# Strand and helix: varying a minibinder against a peptidylprolyl isomerase

Our starting design was an 82-residue minibinder that sat against its target, a peptidylprolyl isomerase, mainly through its first strand and second helix.

Target sequence: MAKYKLLYKLTHANGALADESGSAPFEFEIGDGQLDPCLESCIKEAEVGKLRTFLLGADEAFGAVHDEAIQVMNRSEFPDGFEIKIDTAVEFKTPTNESYVGCIDKIDGNDITVNFNHPLAGCDVVFQVEVLEKS

Starting binder: RLYPRGQASGGRYVVFVSKEDYSPEELRRLAEALREYPELEIVEEPDGLYVEKYDPSYGNKYAAYMTLLRLRRLIRRFFASQ

Modelled complex:
């Protein structure tokens, strides 16, 4: 089992910071569910002790936008107290306890458009990583 | 049918962990484990635990999504390890 200790940044090609390890080293194992598979693939190619920058096109990163994952929900499906605003990320659960995260893209009266694509789907991204330790 | 369980907007992140899904003992253990993360506030309510974070430096929709996802992944890993 390969364990990694590393620093990383994930940035939209437009410059918006989407995720980062921060100042403390991030520890994980391949396949433990902490990082998306496309990022794990990059990490496997990085050399210990070197800063590596990966420029990932959408097809290499989070994939294309799928129209099926864009759904219109009624306002009444949201509990009282939920803040319904554009660009809000909302986590939903199914009756079988599966989780899906969607982003509110549009509000048209009682019709709430929720986009269940990864927010970086269809986007080019920059993934910077420095592997500090591999064991 | 989908049940909203979390939200992230304006640097505020909330994930709800329901008593419908977890026993009181499981929720207590989760709350104790999450104390390691000083940036998280744990709010107990009759219906479950609300795991909250506020970080105004993350003001874009991509960061909001990724942070909410990381919080859910953290909770999932905790229960997988029990």
């Amino acid at each position: 089992m390969a364990k990694y200790k590393l620093l990383y940044k994930l940035t939209h090609a437009n410059g918006a910071l989407a995720d980062e390890s921060g100042s403390a080293p991030f520890e994980f194992e391949i396949g433990d569910g902490q990082l998306d598979p496309c990022l794990e693939s990059c990490i496997k190619e990085a050399e210990v002790g070197k800063l590596r920058t990966f420029l990932l096109g959408a097809d290499e990163a989070f994939g294309a936008v799928h129209d099926e994952a864009i759904q219109v929900m009624n306002r009444s499906e949201f509990p009282d107290g939920f803040e319904i605003k554009i660009d809000t990320a909302v986590e939903f659960k199914t009756p079988t306890n599966e989780s899906y995260v969607g982003c509110i893209d549009k509000i048209d009266g009682n019709d709430i458009t929720v986009n269940f694509n990864h927010p970086l789907a269809g986007c080019d991204v920059v993934f910077q990583v420095e592997v500090l330790e591999k064991s | 049918r989908l049940y909203p369980r979390g939200q992230a907007s304006g640097g505020r992140y909330v994930v709800f962990v329901s008593k419908e899904d977890y026993s009181p003992e499981e929720l207590r253990r989760l709350a104790e484990a999450l104390r390691e993360y000083p940036e998280l506030e744990i709010v107990e309510e009759p219906d479950g635990l609300y795991v909250e974070k506020y970080d105004p430096s993350y003001g874009n929709k991509y960061a909001a999504y990724m942070t909410l996802l990381r919080l859910r992944r953290l909770i999932r890993r905790f229960f997988a390890s029990q």

The binder's strand paired backbone to backbone with target Ala89, Glu91 and Lys93, while binder Leu2 and Pro4 met a group of target phenylalanines. From the helix, Tyr62, Tyr65 and Leu68 covered largely nonpolar surface, and several arginines reached more polar ground.

All structures here were modeled, so every effect on binding is a prediction rather than a measurement. Each variant was made from the running best binder and compared with it.

## Arginine in place of Leu68

Leu68, on the helix, rested against target Ala89, Val90 and Val101. With arginine there, the variant underperformed in silico and could not be placed reliably on the target. A charged group was probably a poor match for that nonpolar patch.

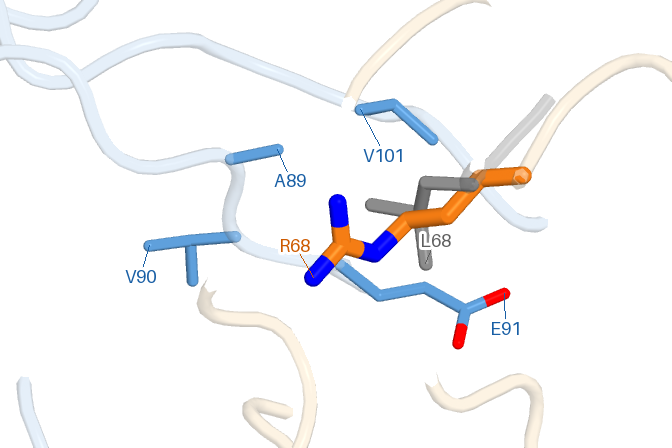
Arginine (orange) in place of Leu68 (gray), with target Ala89, Val90, Glu91 and Val101 in blue. These views use one predicted model apiece and draw its polar contacts as dashes; some don't hold up in repeat predictions, and the text doesn't count them.

## Leucine in place of Asp21, isoleucine in place of Tyr62

Asp21, in a loop, formed a salt bridge with target Lys93, and helical Tyr62 touched target His12, Ala16, Ala18, Pro119 and Leu120. The pair underperformed in silico, leaving no trustworthy arrangement to inspect. Losing either the charge pair or the broad aromatic ring could have been responsible.

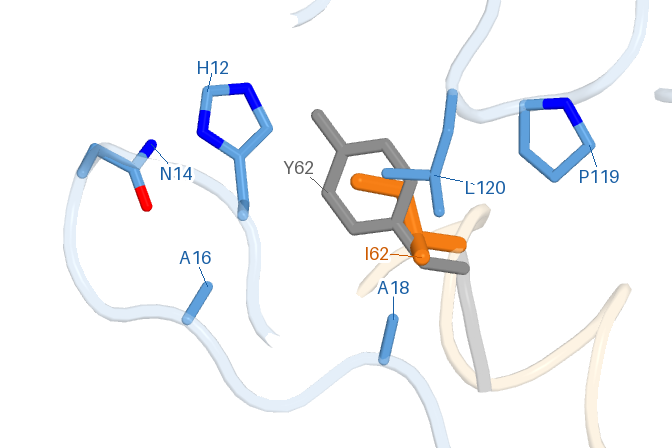
Isoleucine in place of Tyr62, near target His12, Ala18, Pro119 and Leu120.

## Alanine in place of Gly6, proline in place of Lys61

Gly6 paired with the backbone of target Glu91, while Lys61, early in the helix, leaned on target Asp87. In silico, this variant underperformed, and its position on the target was uncertain. Both substitutions restrict the backbone, so either might have disturbed the fit.

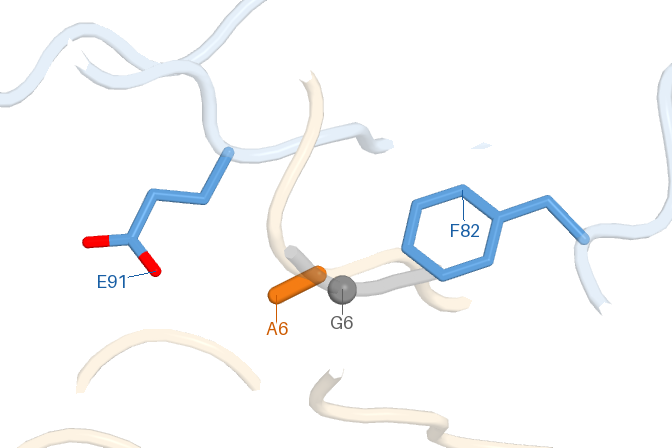
Alanine in place of Gly6, with target Phe82 and Glu91.

## Isoleucine in place of Thr67, tryptophan in place of Arg72

On the helix, Thr67 had no lasting target partner, and Arg72 lay against target Glu91 and Ser99. The variant roughly matched the running best and was set aside. Isoleucine stayed out of the interface and tryptophan touched only Ser99, so the added nonpolar bulk apparently found little to cover.

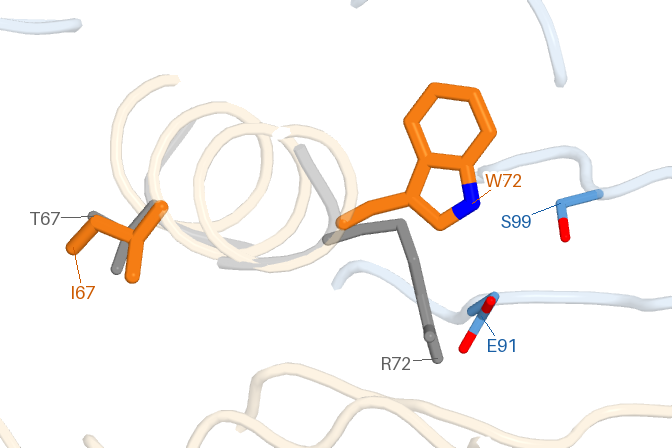
Tryptophan in place of Arg72 and isoleucine in place of Thr67, with target Glu91 and Ser99.

## Valine in place of Arg5

Arg5, within the strand, hydrogen-bonded through its backbone to target Glu91 and lay against target Lys93. Valine outperformed it in silico by a wide margin, and this variant became the running best.

The backbone bond remained, and valine now nestled against target Glu91, Phe92 and Lys93. Elsewhere, binder Arg76 gained a hydrogen bond to the backbone of target Asn97. Side chains that branch close to the backbone favor strands, so valine plausibly steadied the pairing. Removing a positive charge beside Lys93 may also have helped.

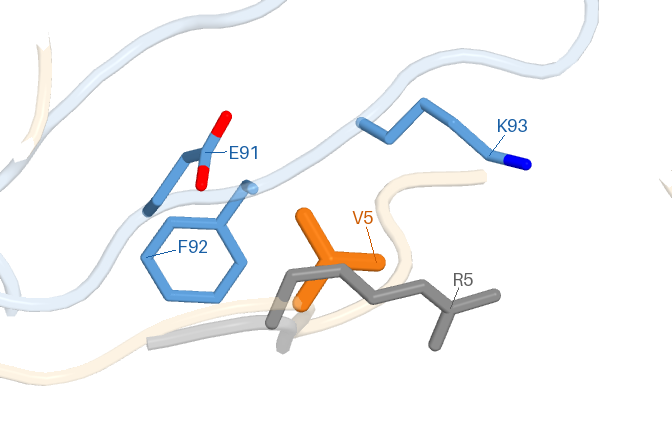
Valine in place of Arg5, beside target Glu91, Phe92 and Lys93.

## Leucine in place of Pro4, alanine in place of Gly6

These strand positions flanked the new valine. Pro4 sat among target Phe78, Pro79, Phe82 and Phe92, and Gly6 paired with target Glu91. Together, the substitutions underperformed in silico.

Leucine traded target Phe78 for Val90, alanine kept the backbone bond, and binder Leu2 lost target Phe116. The fit among the aromatic rings may have loosened. Alanine at position 6 had now appeared in two underperforming variants, though never alone.

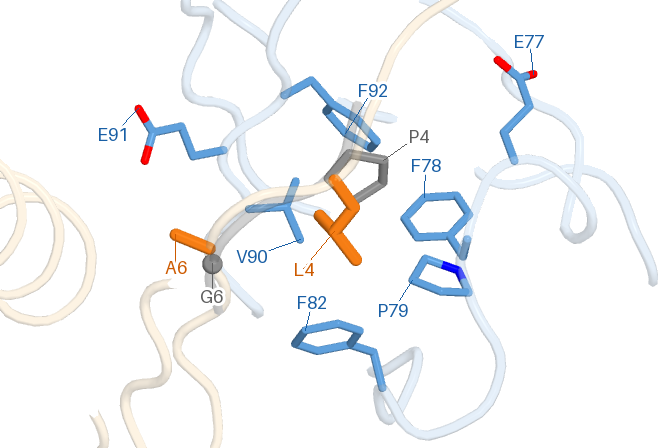
Leucine in place of Pro4 and alanine in place of Gly6, with target Phe78, Pro79, Phe82, Val90, Glu91 and Phe92.

## Arginine in place of Tyr58, tyrosine in place of Gly59

In the running best, neither loop residue held a consistent target contact. This variant outperformed it in silico, and both substitutions were carried forward.

Arginine reached target Glu20, forming a salt bridge and a hydrogen bond to its backbone. Tyrosine only grazed target Asp87, Thr88 and Ala89. Complementary charge was a plausible explanation, but replacing a flexible glycine could also have steadied the loop, and neither substitution was tested alone.

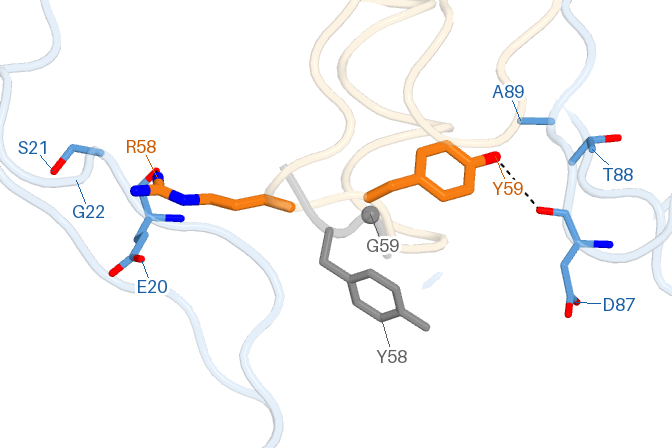
Arginine in place of Tyr58 and tyrosine in place of Gly59, with target Glu20, Asp87, Thr88 and Ala89.

## Glutamate in place of both Val5 and Arg58

Val5 contacted target Glu91, Phe92 and Lys93, while Arg58 engaged target Glu20. The doubly acidic variant underperformed in silico.

Binder Glu5 gained a salt bridge to target Lys93 but lost the packing against Glu91 and Phe92, and binder Glu58 found no stable partner. Poorer strand packing, repulsion from target Glu20, or both probably outweighed the new bridge.

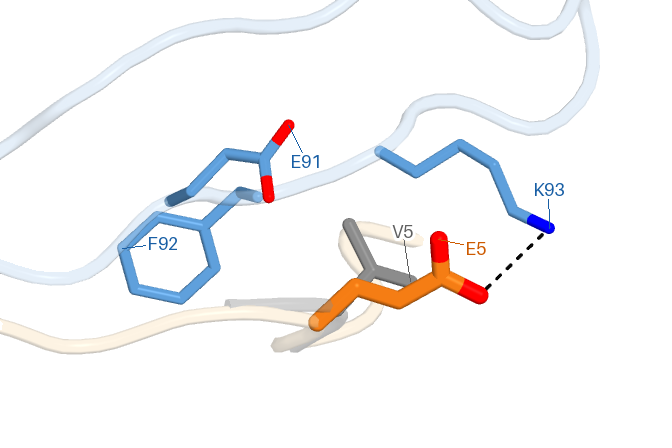
Glutamate in place of Val5, beside target Glu91, Phe92 and Lys93.

## Leucine in place of Lys61

By now, Lys61 bridged to target Asp87 and Asp105 and touched Cys103. Leucine performed about equally in silico and was not kept. It lay against target Asp87, Thr88 and Cys103, suggesting that the salt bridges contributed little or that packing made up for them.

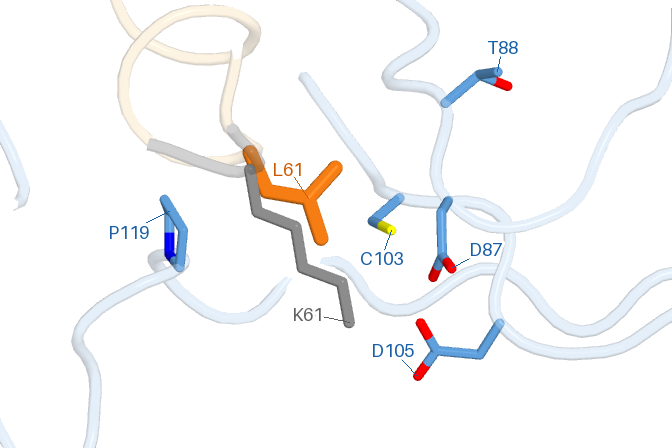
Leucine in place of Lys61, with target Asp87, Thr88, Cys103 and Asp105.

## Leucine in place of Arg76

Farther along the helix, Arg76 hydrogen-bonded to target Ser99 and the backbone of Asn97. The substitution made no appreciable difference in silico, so arginine stayed. Leucine had no persistent contact, implying that those bonds were dispensable, perhaps because water could satisfy the same groups.

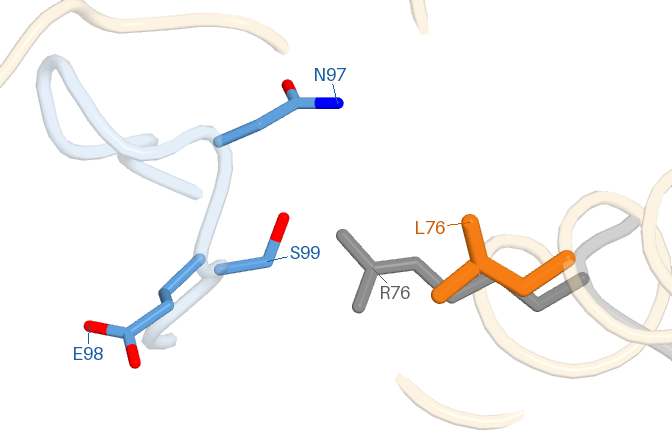
Leucine in place of Arg76, with target Asn97, Glu98 and Ser99.

## Proline in place of Lys61, glutamate in place of Arg76

Lys61 held target Asp87 and Asp105, and Arg76 reached target Asn97 and Ser99. This variant came out about level with the running best, which stood.

Proline merely brushed target Pro119, and glutamate made no regular contact. Proline is often tolerated near the start of a helix. Its acceptance here cast more suspicion on its earlier companion, alanine at position 6, although the surrounding design had changed.

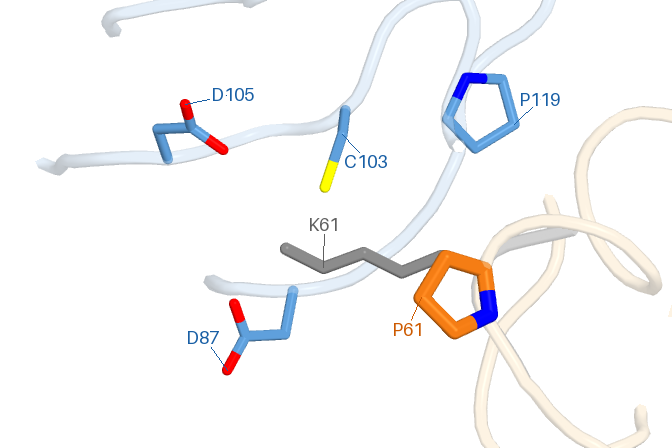
Proline in place of Lys61, with target Asp87, Cys103, Asp105 and Pro119.

## Aspartate in place of Ala8

Back on the strand, Ala8 paired with the backbone of target Ala89. In silico, aspartate roughly tied with alanine and was not adopted. It preserved the pairing and added a hydrogen bond to the same residue's backbone, while binder Ser9 exchanged target Thr88 for Glu83. Gains and losses may have canceled.

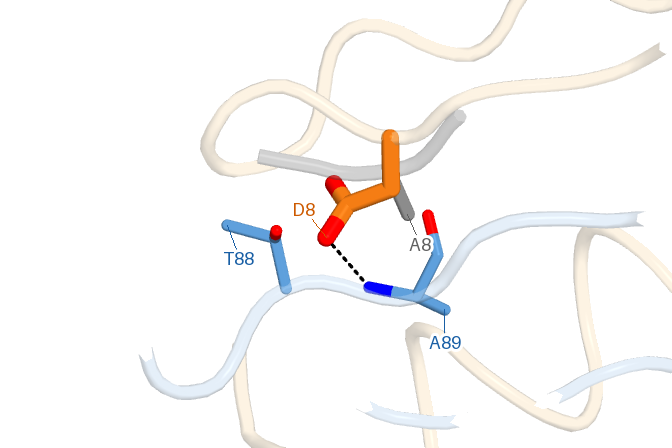
Aspartate in place of Ala8, beside target Thr88 and Ala89.

## Phenylalanine in place of Ala8

The same alanine, paired with target Ala89, next gave way to an aromatic ring. This variant underperformed in silico by a large margin.

The backbone bond survived, but the ring gained no packing, and binder Arg58 left target Glu20 for Asp19. Since the smaller aspartate was tolerated, bulk was the likely problem, although the contacts alone did not explain so large a drop.

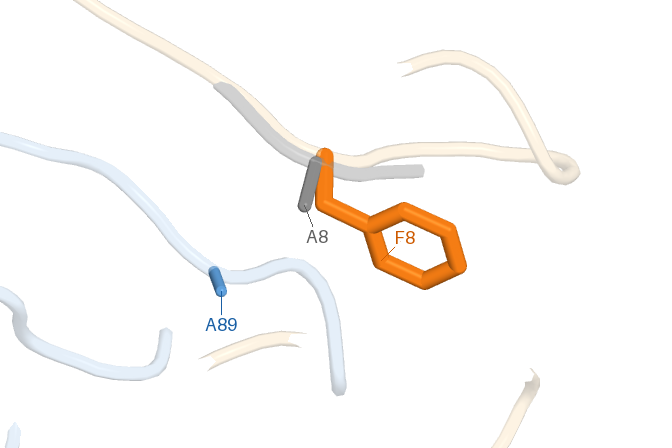
Phenylalanine in place of Ala8, beside target Ala89.

## Methionine in place of Leu2

Leu2, just before the strand, lay against target Phe92 and Phe116. Methionine left the computed result essentially unchanged, and leucine stayed. The new side chain met both rings and also target Thr94, apparently doing much the same nonpolar job.

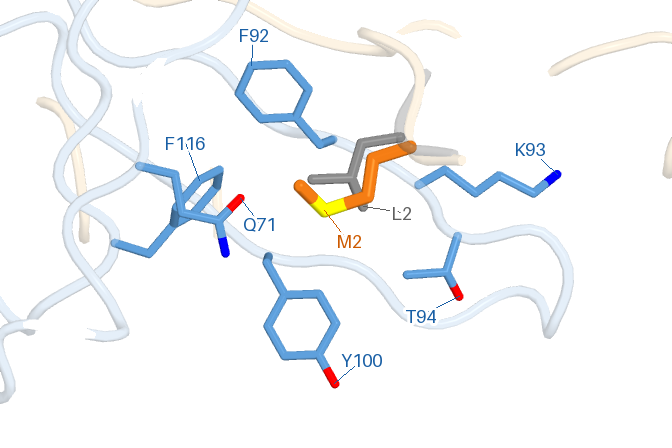
Methionine in place of Leu2, with target Phe92, Thr94 and Phe116.

## Aspartate in place of Leu2

Next, a short acid replaced that leucine beside target Phe92 and Phe116. The variant performed on a par with the running best and was not retained. Aspartate left both rings for target Lys93, Thr94 and Tyr100, hydrogen-bonding to the last. Near the chain's end, it may have been free to find compensating partners.

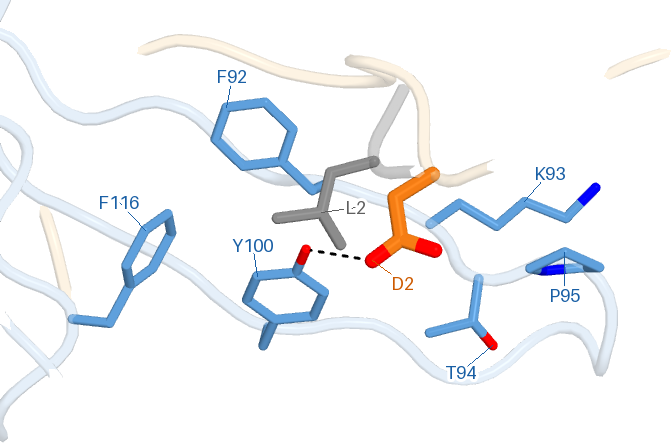
Aspartate in place of Leu2, with target Phe92, Lys93, Thr94, Tyr100 and Phe116.

## Glutamate in place of Lys61, alanine in place of Arg76

This pair reversed the charge facing target Asp87 and Asp105 and shortened the side chain bonded to target Asn97 and Ser99. Performance in silico held about steady, and the running best remained. Glutamate only skimmed target Pro119, and alanine had no lasting partner, again suggesting that neither position carried much of the interface.

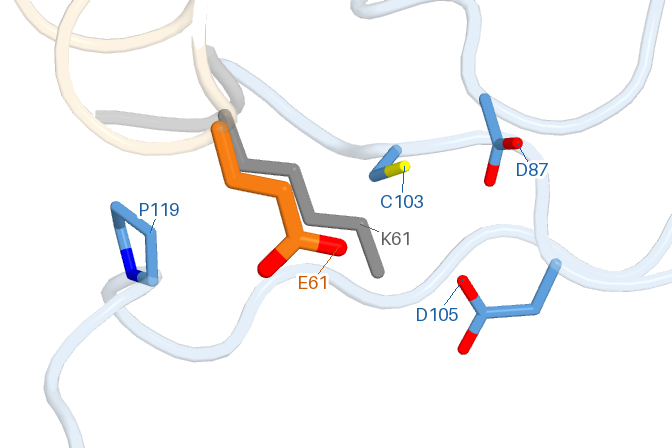
Glutamate in place of Lys61, with target Asp87, Cys103, Asp105 and Pro119.

## Leucine in place of Arg70

Helical Arg70 formed a salt bridge with target Asp19 and a hydrogen bond to the backbone of Gln34. Leucine neither outperformed nor underperformed it in silico and was not kept. It retained only packing against Gln34, and binder Arg58 lost its salt bridge to target Glu20. Neither charge pair therefore seemed essential.

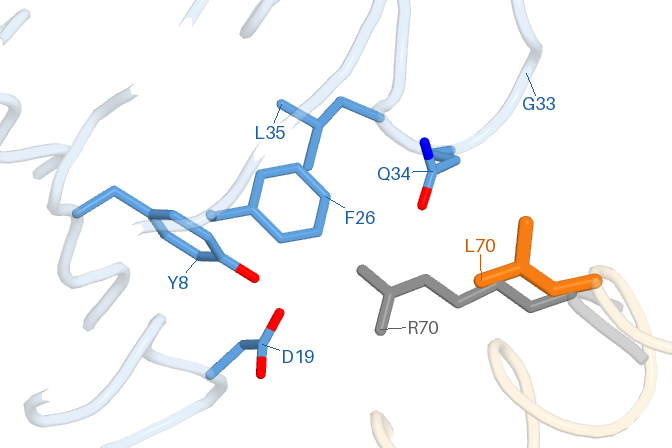
Leucine in place of Arg70, with target Tyr8, Asp19, Phe26 and Gln34.

## Serine in place of Tyr3

Tyr3, on the strand, paired with the backbone of target Lys93 and rested against Lys93 and Pro95. With serine, the computed outcome was about the same, so tyrosine remained. The packing disappeared while the backbone bond persisted, suggesting that the ring was not needed to hold the strand.

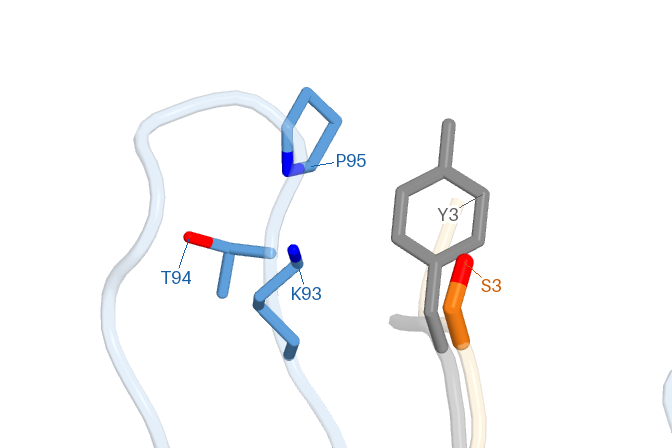
Serine in place of Tyr3, beside target Lys93, Thr94 and Pro95.

## Valine, arginine and tyrosine together

The overall best carried valine in place of Arg5, arginine in place of Tyr58 and tyrosine in place of Gly59. It far outperformed the start in silico, and its interface was predicted with confidence.

Final binder: RLYPVGQASGGRYVVFVSKEDYSPEELRRLAEALREYPELEIVEEPDGLYVEKYDPSRYNKYAAYMTLLRLRRLIRRFFASQ

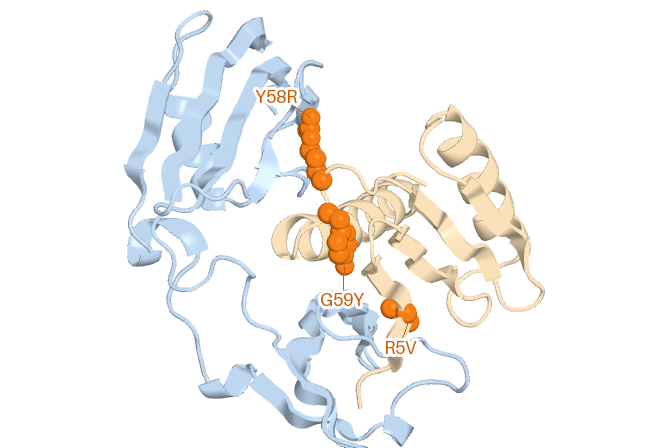
The final complex, with the target pale blue, the binder pale orange, and binder Val5, Arg58 and Tyr59 as orange spheres.

## What the predictions favored

The predictions favored a binder strand paired along target Ala89 to Lys93, with a compact, branched, nonpolar side chain at position 5. Valine there gave the clearest gain. Position 8 suited a small residue, accepting alanine or aspartate but not phenylalanine. Pro4 and Gly6 were best left alone, although that evidence came from paired substitutions.

On the helix, the models favored nonpolar Leu68 against target Ala89, Val90 and Val101. They also favored keeping aromatic Tyr62 and acidic Asp21 in the binder, and placing arginine and tyrosine at loop positions 58 and 59, with each pair judged only as a unit. Binder positions 2, 3, 61, 67, 70, 72 and 76 tolerated the substitutions tried, and a salt bridge gained or lost was a poor guide by itself.

For predicted binding, the things to avoid were a bulky ring at position 8, arginine at position 68, and acids at positions 5 and 58 together.